Side-chain preferences of a nanobody modelled against YjgF

The target is the translation initiation inhibitor YjgF from Acetobacter: MGNTVQNSADHRSGPHARVERTSGGLKISGLCAPHPEGESIAEQCRAALEAGATLLADYGYSMQDVTRVTYLVSDTRDFPSCFPTLRHVFSAISPSVTLMWVKKFSNPHVRIEFELGVEQGPA

The starting nanobody, numbered sequentially along its chain, is: EVQLVESGGGLVQPGRSLTLSCAASGFTFSTYGMGWYRQAPGKQRELVAAIFREAIYYADSVKGRFTISRDNAKNSIYLQMNSLRPEDTALYYCAADDLSNDFTLYWGQGTQVTVSS

This is the structural model for those sequences.
């Protein structure tokens, strides 16, 4: 009986995002707040982007390397509460932005999800 | 260049109403997130209300009392403030967020609202 629990799901395992290496860089999809229950869309936005920065660092990137971002939003009423966070994170980076309104996510507590793309130009 | 000009501030008694206006120029008005922030003495500037397309946000402290609206033909936003309280006293700023280009937050000069007997 192997009951010794090596908790590899530590505080830095981050969101349940998918990471995909691409020919030109990296794509992170499904990036959400780790604990969206009871959190406002603004709180979820901050938590998701913090988790995204941590995940990028695990692959040798930073938020400064992001060239594309998609905001997938189900809480249209309160979405503008995210604006201070979005500006704070992306103002110096200026990625291409896509905004998608979605009806709902499979987890009904999620109000916002991100997709981050890092693309390198030809060497 | 972006310009934002607020008006409508003043001194009012508790329970009264004011309407703030913000006239915008120098950008494509409909593509920006627009909002009202306020800063009371000794406090950080806080988002009060914002509008982006059909999406609207209000801070909990003002829900049911304040209404943000937008007139795209006049490139203006408004903040109708009803049932004013002393804690609403602050310098109110109009702001424009470019969420699709340079992510620069543009500010107006601010208009003072003072709620006092």
């Amino acid at each position: 009986m192997g009951n010794t629990v090596q908790n590899s799901a530590d505080h830095r395992s981050g969101p349940h995002a998918r990471v995909e290496r691409t020919s030109g860089g990296l794509k992170i999809s499904g990036l959400c707040a780790p604990h969206p229950e009871g959190e406002s869309i603004a709180e979820q936005c901050r938590a998701a982007l913090e988790a995204g920065a941590t995940l990028l660092a695990d692959y040798g990137y930073s938020m400064q390397d992001v060239t594309r971002v998609t905001y997938l939003v189900s809480d249209t009423r309160d979405f503008p509460s995210c604006f201070p966070t979005l500006r704070h994170v992306f103002s110096a980076i200026s990625p291409s932005v896509t905004l998608m309104w979605v009806k709902k996510f499979s987890n009904p507590h999620v109000r916002i999800e991100f997709e981050l793309g890092v693309e390198q130009g030809p060497a | 260049e972006v310009q934002l000009v607020e008006s409508g501030g003043g001194l009012v008694q508790p329970g009264r109403s004011l309407t703030l206006s913000c006239a915008a120029s120098g950008f494509t008005f409909s593509t920006y997130g627009m909002g009202w922030y306020r800063q009371a003495p000794g406090k950080q500037r806080e988002l009060v209300a914002a509008i982006f397309r059909e999406a609207i946000y209000y801070a909990d402290s003002v829900k049911g009392r304040f209404t943000i609206s937008r007139d795209n033909a006049k490139n203006s936003i408004y903040l109708q403030m009803n049932s004013l309280r002393p804690e609403d006293t602050a310098l109110y700023y109009c702001a424009a967020d470019d969420l699709s280009n340079d992510f620069t937050l543009y500010w107006g000069q601010g208009t003072q609202v003072t709620v006092s007997s």

All structures and binding effects here are computed predictions, and experiments might show otherwise.

For the binder edit F103L, the predicted effect on binding is unfavorable. In the starting design, F103 of CDR3 rests against target F90, S91, P95 and V97, whereas the leucine variant cannot be placed reliably. Leucine is also hydrophobic, but probably too small to cover this largely nonpolar patch. The starting design remains the incumbent, the best design so far.

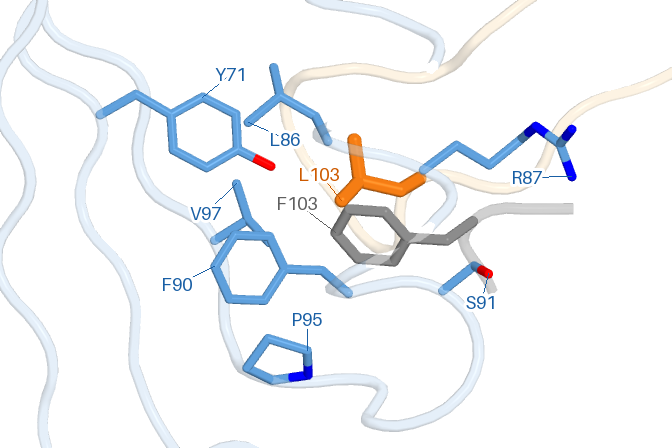
F103L among target residues including F90, P95 and V97, with the old side chain gray, the new one orange and the target's residues blue. Here and below, any dashes link polar atoms that lie close in one sampled model; only those that persist from model to model count as bonds in the text.

With N101R, the binder is predicted to be on par with the incumbent. N101 in CDR3 has no consistent target partner, and arginine only grazes target P95. The added length and charge apparently find little to engage, and the edit is not kept.

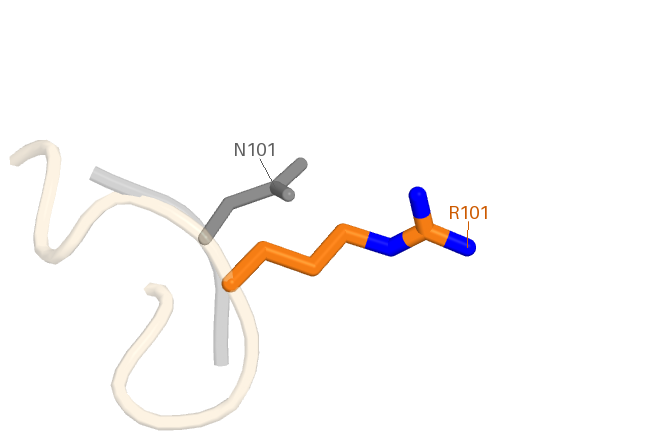
N101R, with no target residue near enough to be drawn.

If the binder acquires D97E, L99R and F103Y, the complex is expected to be less stable. In the incumbent's CDR3, D97 forms a salt bridge with target R87, both D97 and L99 lie against target F83, and F103 covers the patch around target F90. The variant has no dependable pose and is dropped. A charge or hydroxyl may be costly on these nonpolar surfaces, but no single edit can be blamed.

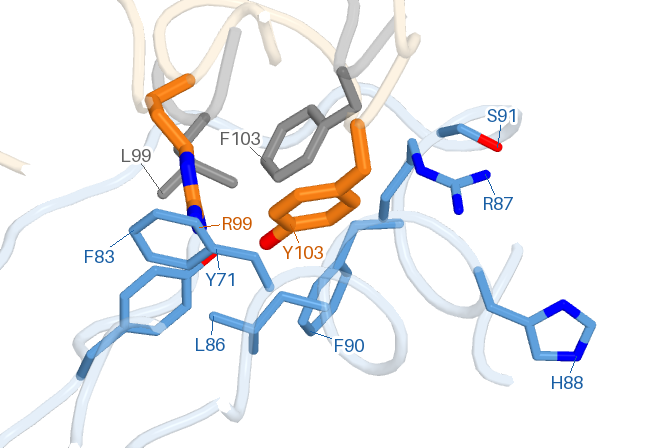
F103Y and L99R laid onto the earlier design's pose, near target F83, R87 and F90.

The G33V variant shows poorer predicted binding. G33 in CDR1 only brushes target F83, and with valine the binder's placement becomes uncertain. Glycine may leave room that a branched side chain would crowd, and it is retained.

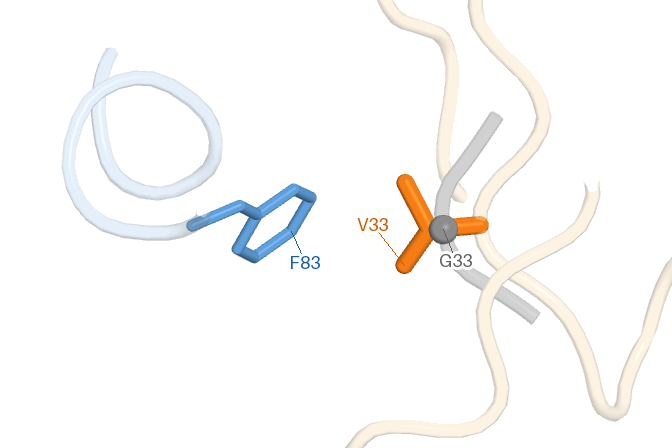
G33V beside target F83.

For E54H, L99P and F103H together, the computed verdict is unfavorable. E54 in CDR2 has no lasting contact to lose, but binder L99 and F103 supply hydrophobic packing around target F83 and F90. Proline could distort CDR3, and histidine offers a smaller, more polar ring. With no trustworthy pose, these explanations cannot be separated, and the incumbent stands.

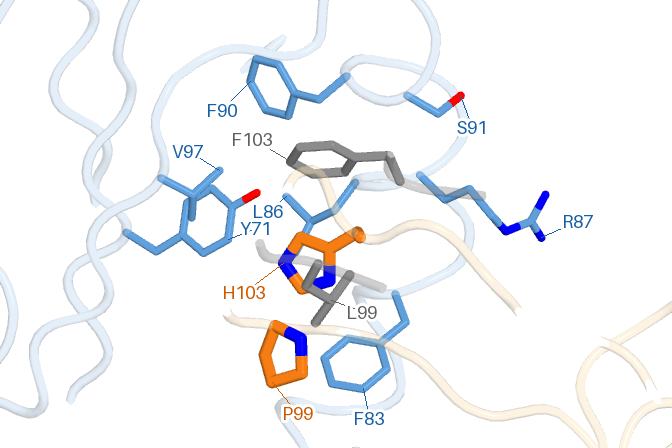
F103H and L99P near target F83, F90 and V97.

With F52Y, A55W and I56R in CDR2, the binder is predicted to hold more loosely than the incumbent. Binder F52 sits among target F79, F83, L99 and W101, while A55 meets target T76 and P80, and the I56 backbone hydrogen-bonds to that of target R77. The variant finds no clear placement and is set aside. A hydroxyl in the hydrophobic cluster, or a bulky indole in place of a methyl group, could be responsible.

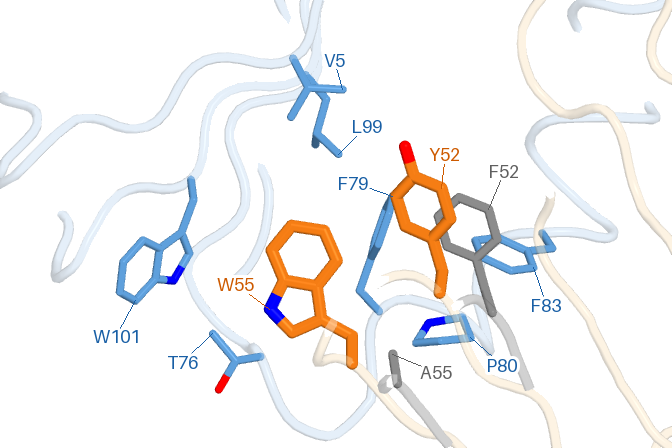
F52Y and A55W near target T76, F79, P80, F83 and W101.

If the binder acquires D102R, the complex is expected to be far more stable. D102 in CDR3 scarcely reaches target S94, whereas arginine lies against it. Elsewhere, binder framework residue Y37 gains packing and a hydrogen bond with target R87, and binder R53 meets target W101, although binder F103 loses its packing against target V97. No salt bridge appears for the new arginine, so the benefit may come from its reach and a wider adjustment of the interface. This variant becomes the incumbent.

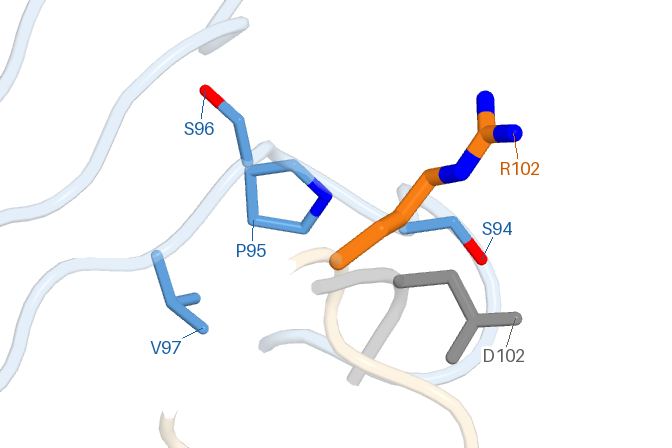
D102R, with the old binder laid onto the new pose, beside target S94, P95, S96 and V97.

The variant carrying I56V, Y57F and S100V shows much poorer predicted binding. Binder positions 56 and 100 touch the target only lightly before and after, and F57 keeps the tyrosine's contacts with target P80 and S81 while adding D78. The losses lie elsewhere: binder R53 leaves target W101, D97 no longer packs against target R87, and N101 loses a backbone hydrogen bond to target V97. These may outweigh the return of binder F103 to target V97. None of the edits is kept.

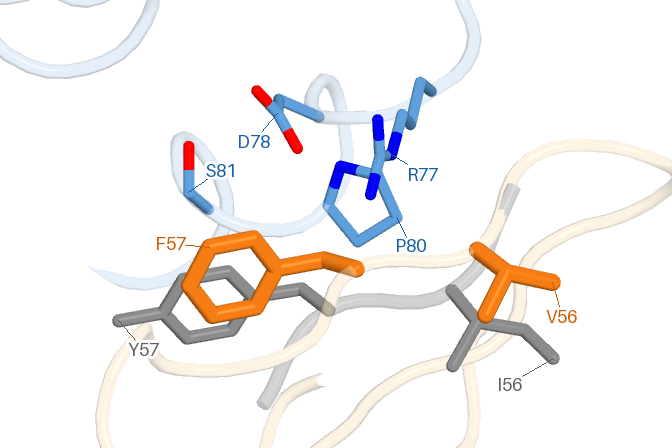
Y57F and I56V beside target R77, D78, P80 and S81.

For S100Q, the predicted effect on binding is favorable. Where this CDR3 serine only skims target V97, glutamine hydrogen-bonds to target T4, plausibly because its amide reaches farther. The backbone of binder L99 also gains a hydrogen bond to target Y71. Binder Y37 trades its hydrogen bond with target R87 for packing against P84, binder R102 shifts from target S94 to P95, and binder F103 leaves target R87. The edit joins D102R in the incumbent.

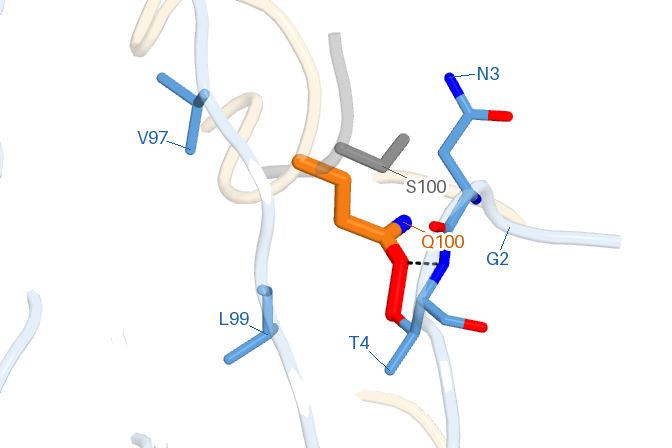
S100Q near target N3, T4, V97 and L99.

With Q100L, N101R and F103L, the binder is predicted to hold far more loosely. In the incumbent, Q100 bonds to target T4, N101 pairs its backbone with target V97, and F103 contacts target V69, Y71, L86, F90, P95 and V97. The variant yields no reliable pose and is discarded. Losing the amide and the ring could both matter, though only F103L has also been unfavorable alone.

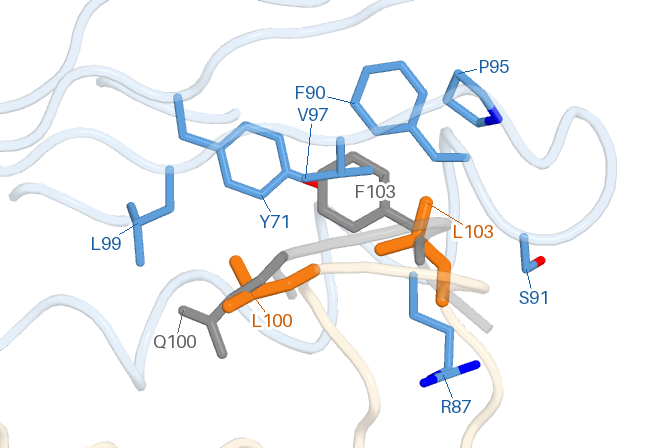
F103L and Q100L near target Y71, F90, P95, V97 and L99.

If the binder acquires Q100R, the complex is expected to be less stable. Arginine gives up the hydrogen bond to target T4 and merely grazes target V97. Binder L99 loses its backbone bond to target Y71, and binder F103 moves from target V69 and Y71 to R87 and S91, while R102 regains target S94. Length alone therefore seems insufficient here, and glutamine stays.

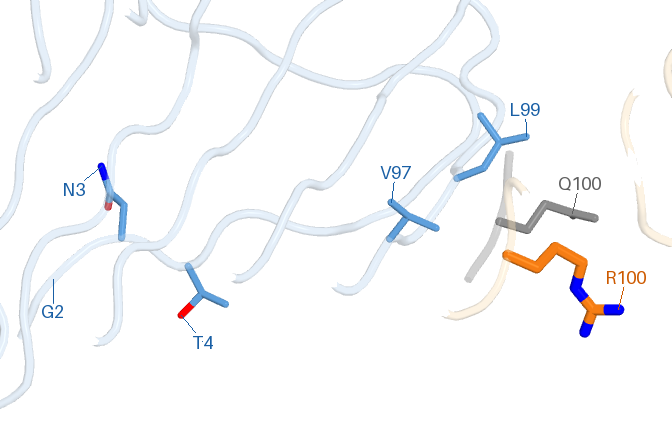
Q100R near target N3, T4, V97 and L99.

The F52M variant shows much poorer predicted binding. The binder's ring lies among target F79, F83, L99 and W101, and with methionine the complex has no well-defined arrangement. A flexible chain probably cannot replace a flat, rigid ring in this aromatic cluster. F52 is retained.

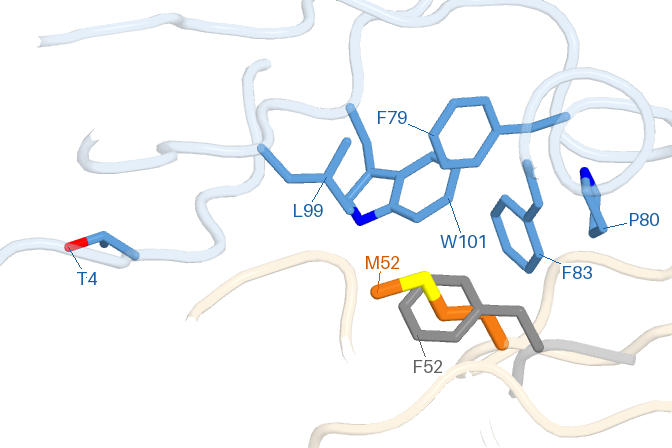
F52M among target F79, F83, L99 and W101.

For D97L, N101R and L105D together, the computed verdict is favorable. Binder position 97 loses its salt bridge to target R87, but as leucine lies against target F83 and R87. Position 105, previously a leucine resting on target R87 and S91, now supplies that salt bridge and a hydrogen bond to S91. Binder R101 keeps the backbone bond to target V97. Among other shifts, binder Y37 regains its hydrogen bond to target R87, and F103 exchanges target V69 for R87 and S91. Moving the acid plausibly satisfies the target's arginine while giving F83 a nonpolar neighbor, although no edit can be credited alone. All three pass into the incumbent.

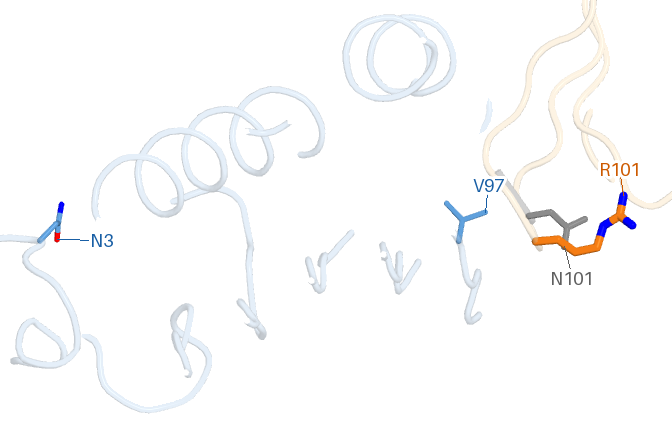
N101R near target N3 and V97.

With F103M, the binder is predicted to hold more loosely than the incumbent. Methionine preserves the backbone hydrogen bonds to target S94 and P95 and the packing against L86, F90, P95 and V97. It adds target Y71 but loses R87 and S91, while binder D105 gains packing against S91. The ring's broad face probably fills this site better, and phenylalanine stays.

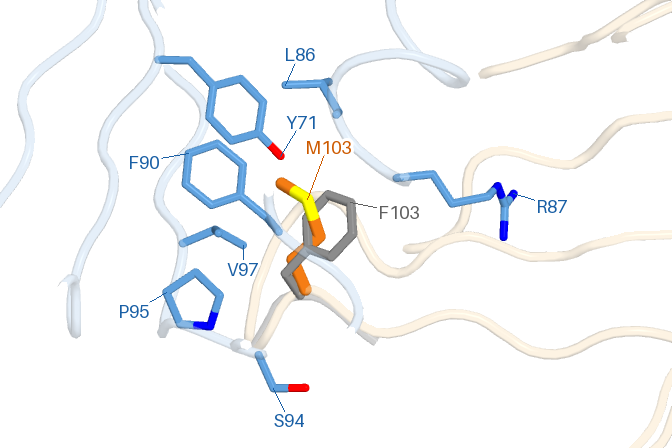
F103M among target Y71, L86, R87, F90, P95 and V97.

If the binder acquires Y57F, A96K and T104L, the complex is expected to be far less stable. In the incumbent, Y57 rests on target P80 and S81, the A96 backbone hydrogen-bonds to target R87, and T104 hardly meets target S94. The variant cannot be positioned with confidence and is dropped. Lysine might crowd the base of CDR3 or repel target R87, but the contacts do not settle the cause.

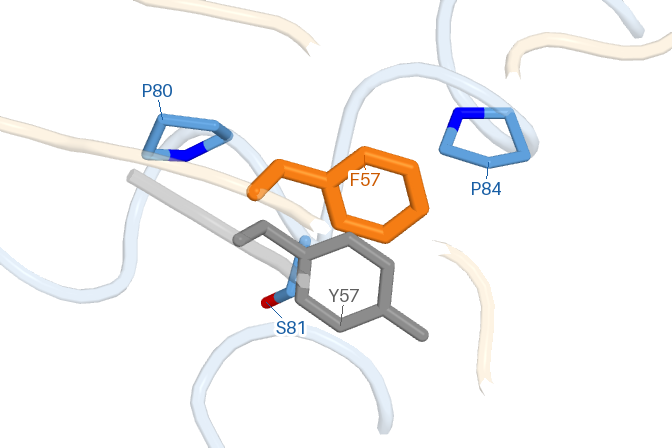
Y57F beside target P80, S81 and P84.

The F103L variant of the present incumbent shows poorer predicted binding. Leucine keeps the backbone bonds to target S94 and P95 and still meets L86, F90 and V97, but no longer packs against R87, S91 or P95. Binder Q100 also loses its packing against target L99. The smaller side chain again appears to underfill the site, and the edit is not kept.

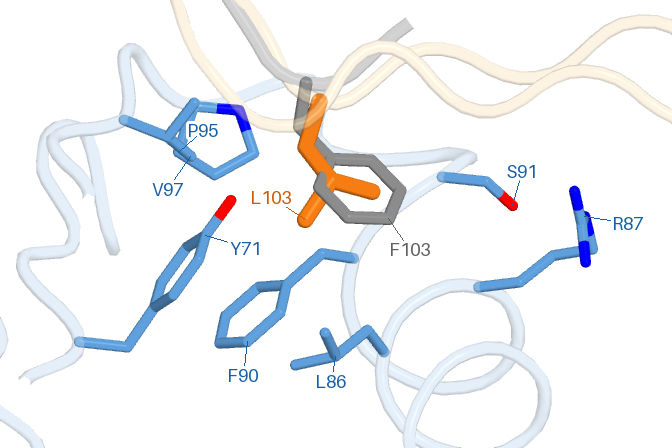
F103L among target L86, R87, F90, S91, P95 and V97.

The best design overall carries D97L, S100Q, N101R, D102R and L105D, and is predicted to bind far better than the start: EVQLVESGGGLVQPGRSLTLSCAASGFTFSTYGMGWYRQAPGKQRELVAAIFREAIYYADSVKGRFTISRDNAKNSIYLQMNSLRPEDTALYYCAALDLQRRFTDYWGQGTQVTVSS

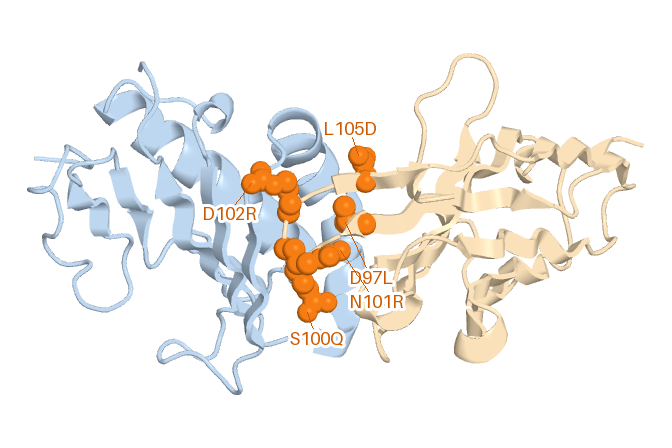
The whole final complex, with the target pale blue, the binder pale orange and the side chains that differ from the start as orange spheres.

Against this target, the predictions favor phenylalanine at binder position 52, facing target F79, F83, L99 and W101, and at 103, facing the patch around target L86, F90 and P95. They favor an acidic partner for target R87, best supplied by binder D105 alongside a nonpolar L97, with framework Y37 and W107 also against that arginine. In CDR3 they prefer arginine to aspartate at 102, and glutamine to serine or arginine at 100, in a loop whose backbone bonds to target Y71, S94, P95 and V97. Binder L99 on target Y71 and F83, and binder A55 and Y57 around target P80, extend the interface, though they are varied only in combinations. The predictions argue against methionine at 52, leucine or methionine at 103, and valine in place of glycine at 33, which suggests that side-chain shape matters here as well as hydrophobicity.